Target, a type II secretion system F family protein from Pseudomonadota (possibly a single domain of it): SQLRARGLTPITVDPLAGAGLAQRSGRSMFVRRLSTQEQALFTRQLASLIVSGLPLDEALGALADQAERQYVHELLAGIRAEVMGGSSLSVALAQHPKDFPDIYRALVSAGEHSGNLGVVLERLATYIETRNALTS

Starting design, a 76-residue minibinder: ESSEERRSSRSLREVMHKLERVWRIYKRRRRRGRRDGDDDDEDDKAMMRLIKDVLALLKAEDKEEKHRRKKKRRRR

The predicted pose of the binder on its target:
């Protein structure tokens, strides 16, 4: 418990933030998640790698290594770890429902069960890209 | 028939059922949106098209699995 108190040292949180309580409260009220652009990019890039024949775990590793934001890196590394542990992609994505809603995961699962993951990911990427263009 | 084949066929049908359920949800939303002039109608239409295409892939795989099982039985 004292180690936790040290990790939560009030001095390092309050003075650095300027409005530290407001900034911390703001961060705690915002859930970290993929932007719609990041979701589209991930889906398109994964589709391309899978269609090219790259194993799923290698594809996820490559995308994690290329991620620009730390959150995206951590997210993709976590998904990769689940896949390396034996989970299907759809099951691994279920650990992150805010980034991958139920319909996204259902379509991925269908791709896996039909042996058409690459094709389904391409179609899904096109859908997301088109939706993003309509809302911009 | 092996227990793996049974579980695989059941799992595939469960995914098909889930997508059919989602398709019906979007169909109802689209009918309401058209009545109310909802601007999301084109987005829902695109999602329904995607679901229909993916369901076709699943149905083709289910049909092929059934044919493989029938061939195994005839040869015993």
């Amino acid at each position: 418990s004292q180690l936790r108190a040290r990790g939560l040292t009030p001095i390092t949180v309050d003075p650095l933030a300027g409005a530290g309580l407001a900034q911390r409260s703001g961060r705690s009220m915002f859930v970290r998640r993929l932007s719609t652009q990041e979701q589209a990019l991930f889906t398109r890039q994964l589709a391309s790698l899978i269609v090219s024949g790259l194993p799923l775990d290698e594809a996820l590793g490559a995308l994690a290594d290329q991620a620009e934001r730390q959150y995206v890196h951590e997210l993709l590394a976590g998904i990769r770890a689940e896949v390396m542990g034996g989970s299907s992609l759809s099951v691994a994505l279920a650990q992150h429902p805010k980034d991958f809603p139920d319909i996204y995961r259902a379509l991925v699962s269908a791709g896996e069960h039909s042996g058409n993951l690459g094709v389904v990911l391409e179609r899904l990427a096109t859908y997301i890209e088109t939706r993003n263009a309509l809302t911009s | 028939e092996s227990s793996e084949e049974r579980r695989s066929s059941r799992s595939l049908r469960e995914v098909m059922h889930k997508l059919e359920r989602v398709w019906r949800i979007y169909k109802r939303r689209r009918r309401r949106g058209r009545r109310d002039g909802d601007d999301d109608d084109e987005d829902d239409k695109a999602m329904m098209r995607l679901i229909k295409d993916v369901l076709a892939l699943l149905k083709a795989e289910d049909k092929e699995e059934k044919h493989r099982r029938k061939k195994k039985r005839r040869r015993r």

The site is mostly helical. Target residues I103, A106, L107, A110, V120, L124 and Y127 form a largely nonpolar surface, bordered by polar groups including S109, H113, S114, N116, R123 and R131. Binder helix 1 lies along the target stretch from D102 to H113, while helix 2 runs from the target's R131 across L107 to S114.

All structures here are computed, and each effect reflects how a structure prediction model scores the interface, with nothing measured. Each round makes substitutions in the best binder so far, called the parent sequence.

## Round 1: position 61

Changing E to S at position 61 is predicted to weaken binding. Both side chains rest against target S114 from helix 2, so the contacts alone do not explain the difference. Serine may simply be too short to cover this edge well. The parent sequence keeps E61.

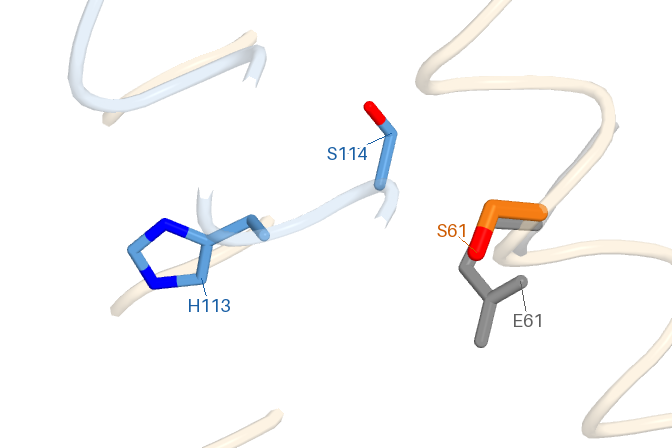
E to S at position 61 near target H113 and S114, with the old side chain gray, the new one orange and target residues blue. These views use one predicted model apiece and draw its polar contacts as dashes; the text goes by what most predictions agree on, which may be fewer bonds.

## Round 2: positions 19 and 58

Together, L to F at position 19 and L to R at position 58 are computed to be strongly unfavorable. In the parent sequence, L19 sits against target A106 and L107, and L58 against target A110. The variant cannot be placed reliably on the target and is dropped. A bulky ring or a charge could each disturb this nonpolar surface, but their effects cannot be separated.

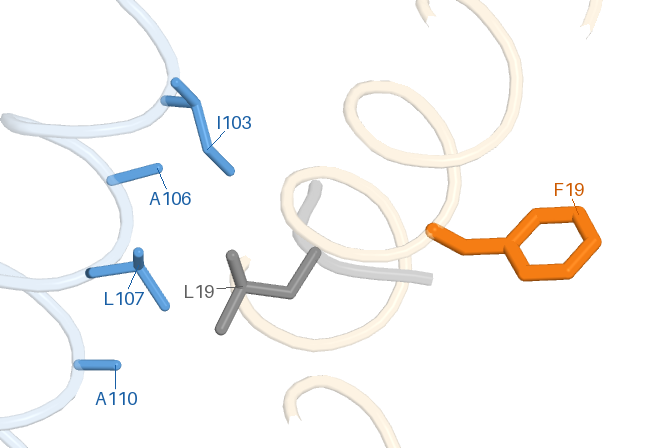
L to F at position 19, overlaid on the parent pose, with target I103, A106, L107 and A110.

## Round 3: positions 51 and 54

The pairing of I to W at position 51 with V to K at position 54 is predicted to diminish binding greatly. Binder I51 originally meets target I103, and V54 meets target L107 and V120. No dependable arrangement emerges afterward, so crowding by tryptophan and burial of lysine's charge remain only plausible causes. Neither substitution is kept.

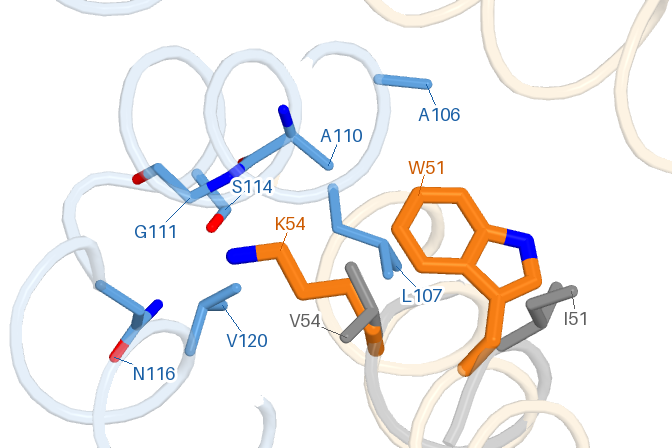
V to K at position 54 and I to W at position 51, overlaid on the parent pose, with target residues including L107, A110 and V120.

## Round 4: positions 57 and 58

With L to Q at position 57 and L to M at position 58, the design is far inferior by the score. The leucines contact target N116 and A110, respectively, whereas the variant's placement is uncertain. Leucine's branched, nonpolar shape may matter at either position or both, and both leucines stay.

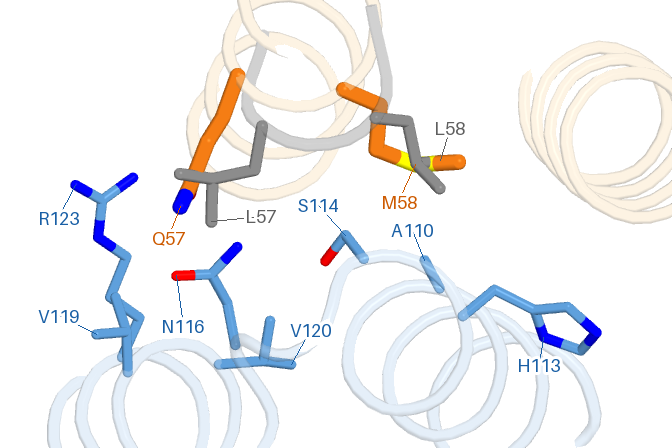
L to Q at position 57 and L to M at position 58, with target residues including A110, S114 and N116.

## Round 5: position 50

Substituting L to E at position 50 is predicted to be highly deleterious. Binder L50 nestles among target L107, R123, L124 and Y127, and with glutamate the model finds no convincing complex. Although R123 offers an opposite charge, the cost of stripping water from a carboxylate in this nonpolar pocket probably outweighs any attraction. L50 is retained.

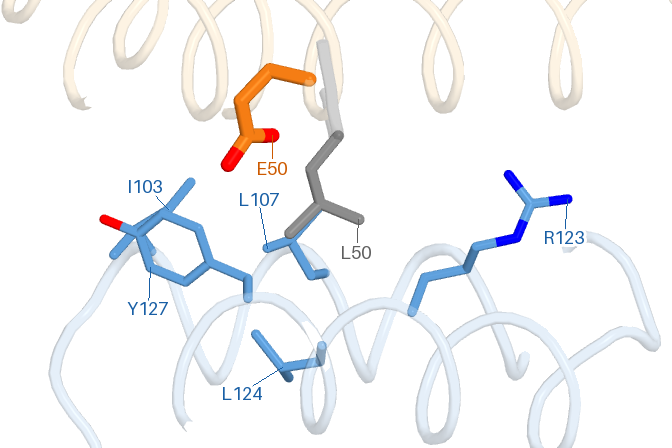
L to E at position 50, overlaid on the parent pose, with target I103, L107, R123, L124 and Y127.

## Round 6: position 57

On its own, L to K at position 57 is predicted to weaken binding sharply. The leucine lies against N116 in a target loop, while the lysine variant has no trustworthy placement and is discarded. Together with round 4, this suggests that position 57 prefers a nonpolar side chain even though its partner is polar.

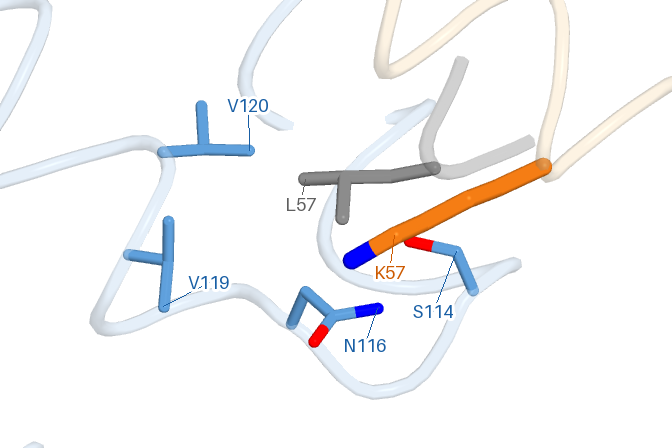
L to K at position 57, with target S114, N116, V119 and V120.

## Round 7: position 19

The substitution L to Q at position 19 is computed to be very unfavorable. Leucine covers target A106 and L107, but with glutamine the binding geometry is unresolved. Neither target side chain can hydrogen bond with an amide, which may explain the loss. The starting design remains the parent sequence.

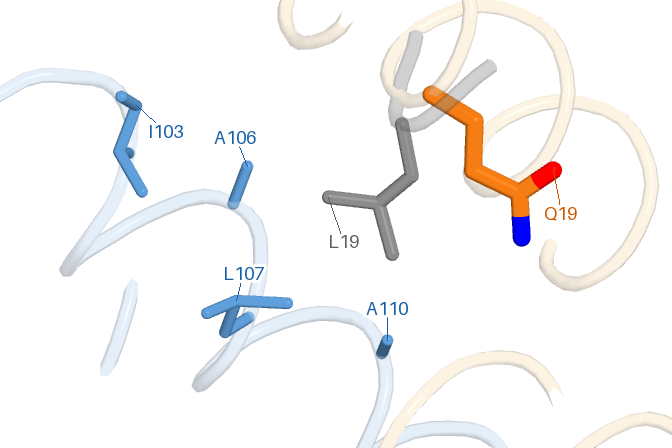
L to Q at position 19, with target I103, A106, L107 and A110.

## Round 8: position 61

Changing E to R at position 61 is predicted to strengthen binding. Arginine leans on target S114, just as glutamate does. Serine also removes the negative charge yet fares worse in round 1, so arginine's reach or its positive charge is a likelier explanation than loss of the acid. R61 enters the parent sequence.

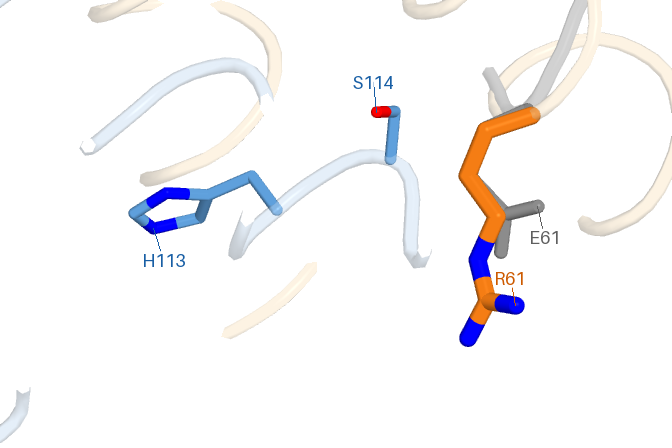
E to R at position 61, with target H113 and S114.

## Round 9: positions 46 and 58

Combining A to P at position 46 with L to H at position 58 is predicted to be severely deleterious. In the current parent sequence, A46 touches target Y127, and L58 touches target A110, H113 and S114. The variant yields no reliable contacts to compare and is set aside. Proline may disrupt helix 2, and histidine may suit leucine's niche poorly.

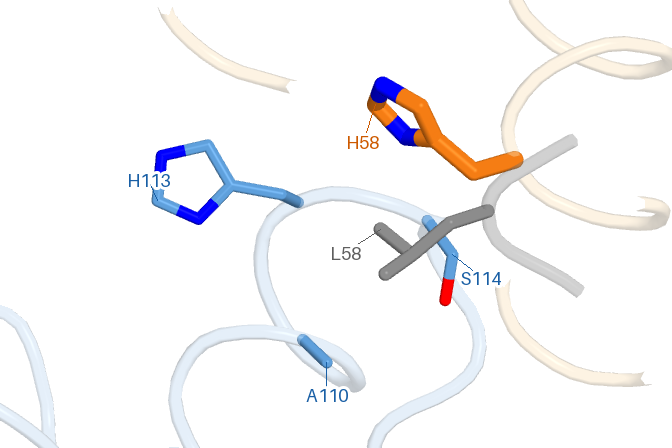
L to H at position 58, overlaid on the parent pose, with target A110, H113 and S114.

## Round 10: positions 50 and 53

A design carrying L to M at position 50 and D to Y at position 53 is inferior by the score. Methionine keeps leucine's target neighbors. Tyrosine lies against target V119 and R123, but gives up aspartate's salt bridge to R123. The lost charge pair or methionine's greater flexibility could be responsible, and neither substitution goes forward.

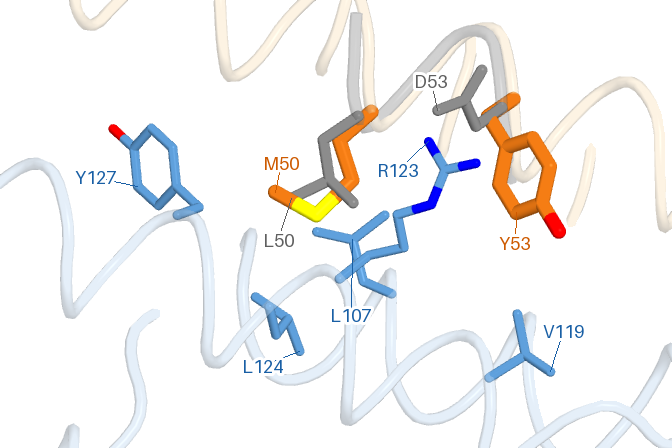
L to M at position 50 and D to Y at position 53, with target L107, V119, R123, L124 and Y127.

## Round 11: positions 15 and 43

Together, V to Q at position 15 and D to I at position 43 are predicted to boost binding. On helix 1, valine contacts target A110 and H113, whereas glutamine lies against S109 and H113 and hydrogen bonds to S109. On helix 2, isoleucine surrenders aspartate's hydrogen bond to target Y127 and salt bridge to R131, but still touches both and adds L134.

Elsewhere, binder D39 gains contact with target L134, while binder L19 loses target A106 and binder L58 loses target H113. The new hydrogen bond and the wider nonpolar contact are both plausible contributors, though neither is isolated. Both substitutions join R61 in the parent sequence.

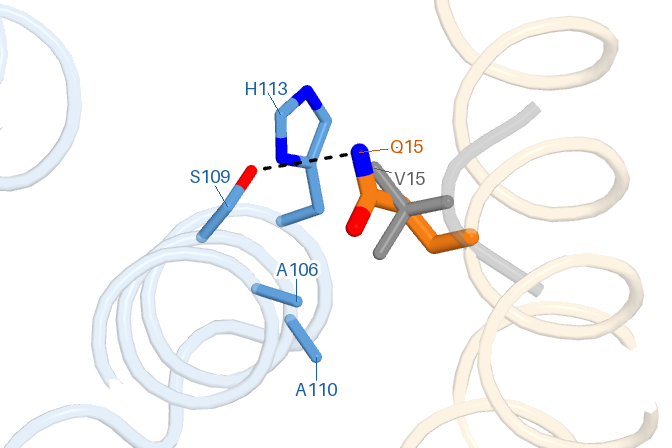
V to Q at position 15, with target A106, S109, A110 and H113.

## Round 12: position 47

The change M to L at position 47 is computed to be unfavorable. Methionine spans target I103, L107 and Y127, while leucine reaches only Y127. Target A106 also trades its contact with binder K18 for one with L19. A long, unbranched side chain appears better able to bridge this patch, and M47 stays.

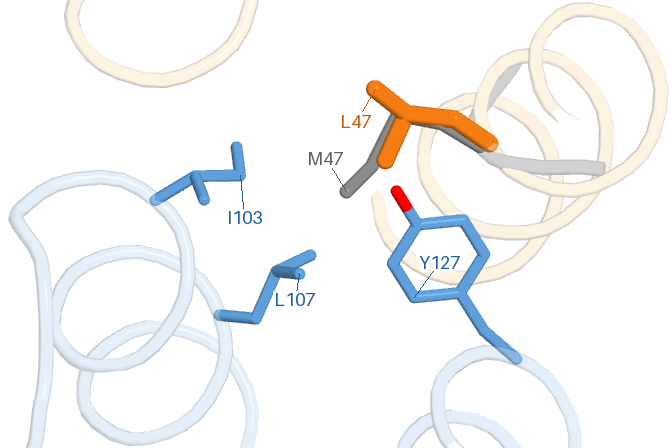
M to L at position 47, with target I103, L107 and Y127.

## Round 13: position 22

Substituting V to L at position 22 is predicted to be neutral. Either residue meets target I103 from helix 1. Binder L19 and I51 regain contact with target A106 and I103, respectively, showing that added contacts need not improve a design. The parent sequence is unchanged.

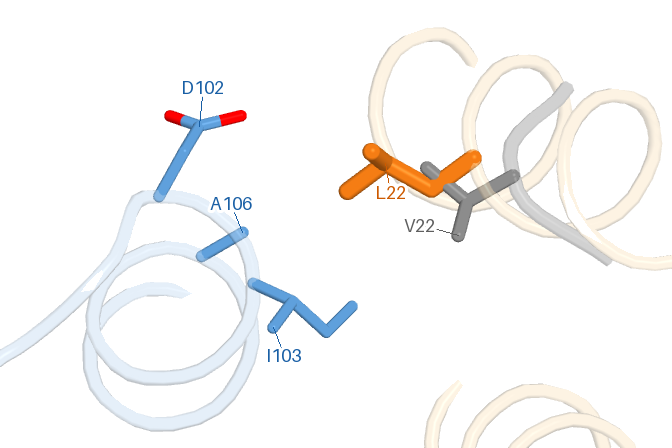
V to L at position 22, with target D102, I103 and A106.

## Round 14: positions 18 and 47

Pairing K to R at position 18 with M to L at position 47 is predicted to diminish binding. Arginine keeps lysine's contact with target A106 and forms a salt bridge to D102, but also approaches the target's positively charged R105. Leucine again loses target I103 and L107, although binder L19 and I51 gain contacts as in round 13. Given round 12, leucine could account for the decline. The pair is rejected.

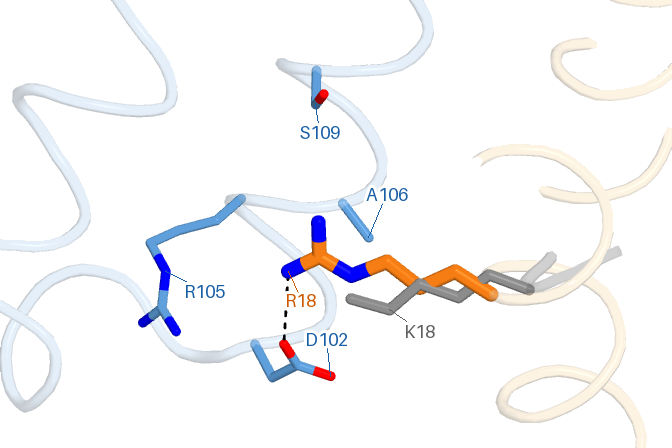
K to R at position 18, with target D102, R105, A106 and S109.

## Round 15: positions 47 and 54

The combination of M to L at position 47 and V to T at position 54 is predicted to be deleterious. L47 again touches only target Y127, and threonine keeps valine's contact with target L107 but loses V120. Binder I51 regains target I103, while the salt bridge from binder D53 to target R123 disappears. Since leucine is unfavorable alone, threonine's share is unclear. Neither is adopted.

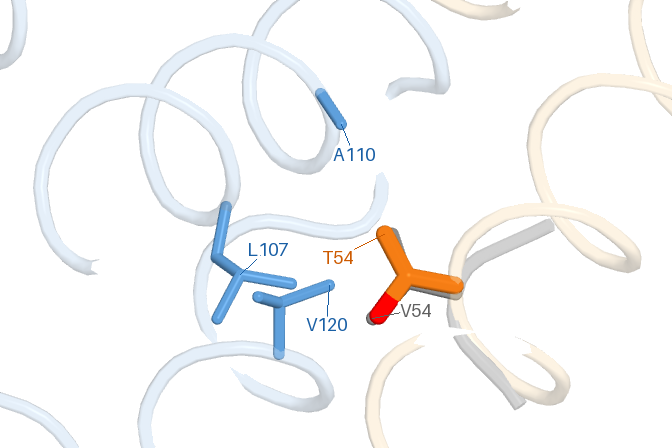
V to T at position 54, with target L107, A110 and V120.

## Round 16: positions 11 and 18

With S to G at position 11 and K to R at position 18, the design is about equal by the score. Serine's hydrogen bond to target H113 gives way to a glancing contact. Arginine rests on target A106 as lysine does, this time without a salt bridge. The pair seems tolerated, but the parent sequence stands.

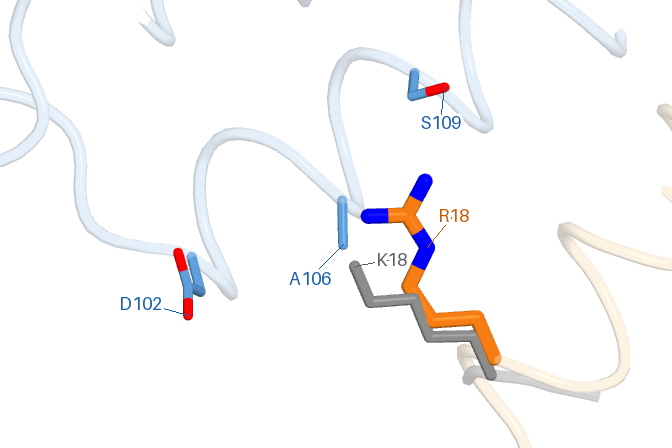
K to R at position 18, with target D102, A106 and S109.

## Round 17: positions 12 and 69

Changing L to I at position 12 and R to Q at position 69 is computed to make little difference. Leucine sits against target H113, which isoleucine only grazes. Position 69, on helix 2, has no consistent target partner with either residue. Close packing from position 12 may therefore be dispensable. Neither substitution is carried forward.

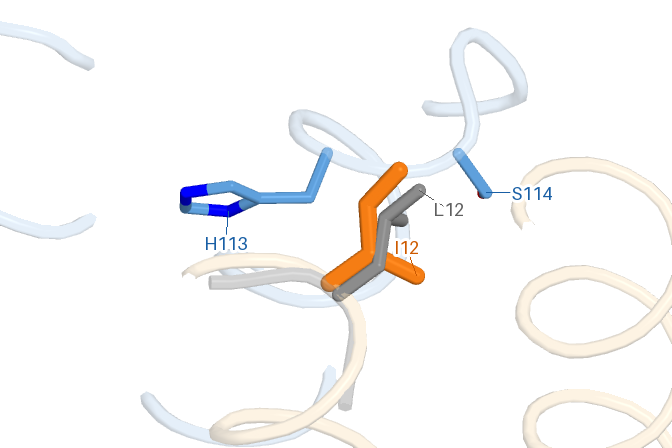
L to I at position 12, with target H113 and S114.

## Round 18: position 11

Alone, S to G at position 11 is predicted to be neutral. Glycine lacks serine's hydroxyl, and the hydrogen bond to target H113 is again reduced to a faint touch. That bond apparently contributes little, perhaps because water can replace it at the rim of the interface. S11 remains.

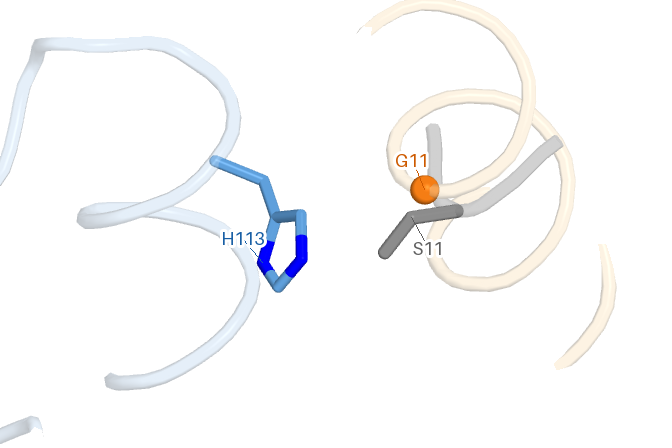
S to G at position 11, with target H113.

## What the target wants from a binder

The best design overall comes from round 11 and is superior to the start by the score. It carries V to Q at position 15, D to I at position 43 and E to R at position 61.

Final sequence: ESSEERRSSRSLREQMHKLERVWRIYKRRRRRGRRDGDDDDEIDKAMMRLIKDVLALLKARDKEEKHRRKKKRRRR

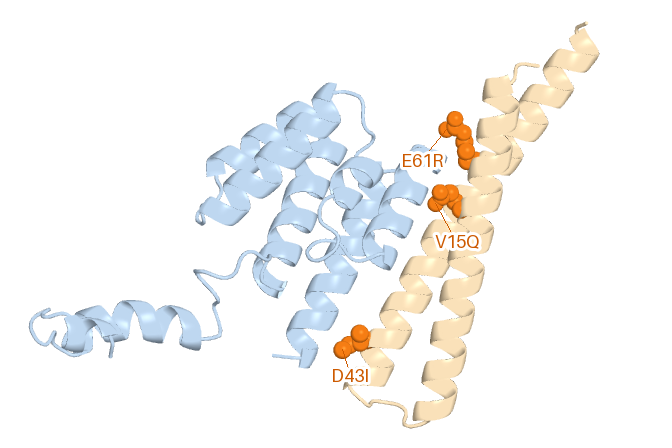
The final complex, with the target pale blue, the binder pale orange and the side chains that differ from the start as orange spheres.

The predictions favor a nonpolar core with well-matched shapes. Single substitutions give the clearest support to binder L19 against target L107, binder L50 among target L107, R123, L124 and Y127, and binder L57 against target N116. At position 47, methionine is preferred to leucine, probably for its reach from target Y127 to I103 and L107. Binder A46, I51, V54 and L58, and the D53 salt bridge to target R123, also look worth preserving, though that evidence comes only from paired substitutions.

Around this core, the predictions favor arginine at position 61 beside target S114, and the combination of a hydrogen-bonding glutamine at 15 near target S109 with a nonpolar isoleucine at 43 near target Y127, R131 and L134. Binder positions 11, 12, 18 and 22 appear to tolerate the modest changes tried. The computed results argue most firmly against polar or charged replacements for the leucines at 19, 50 and 57, and more tentatively against bulky rings in the core or proline within helix 2.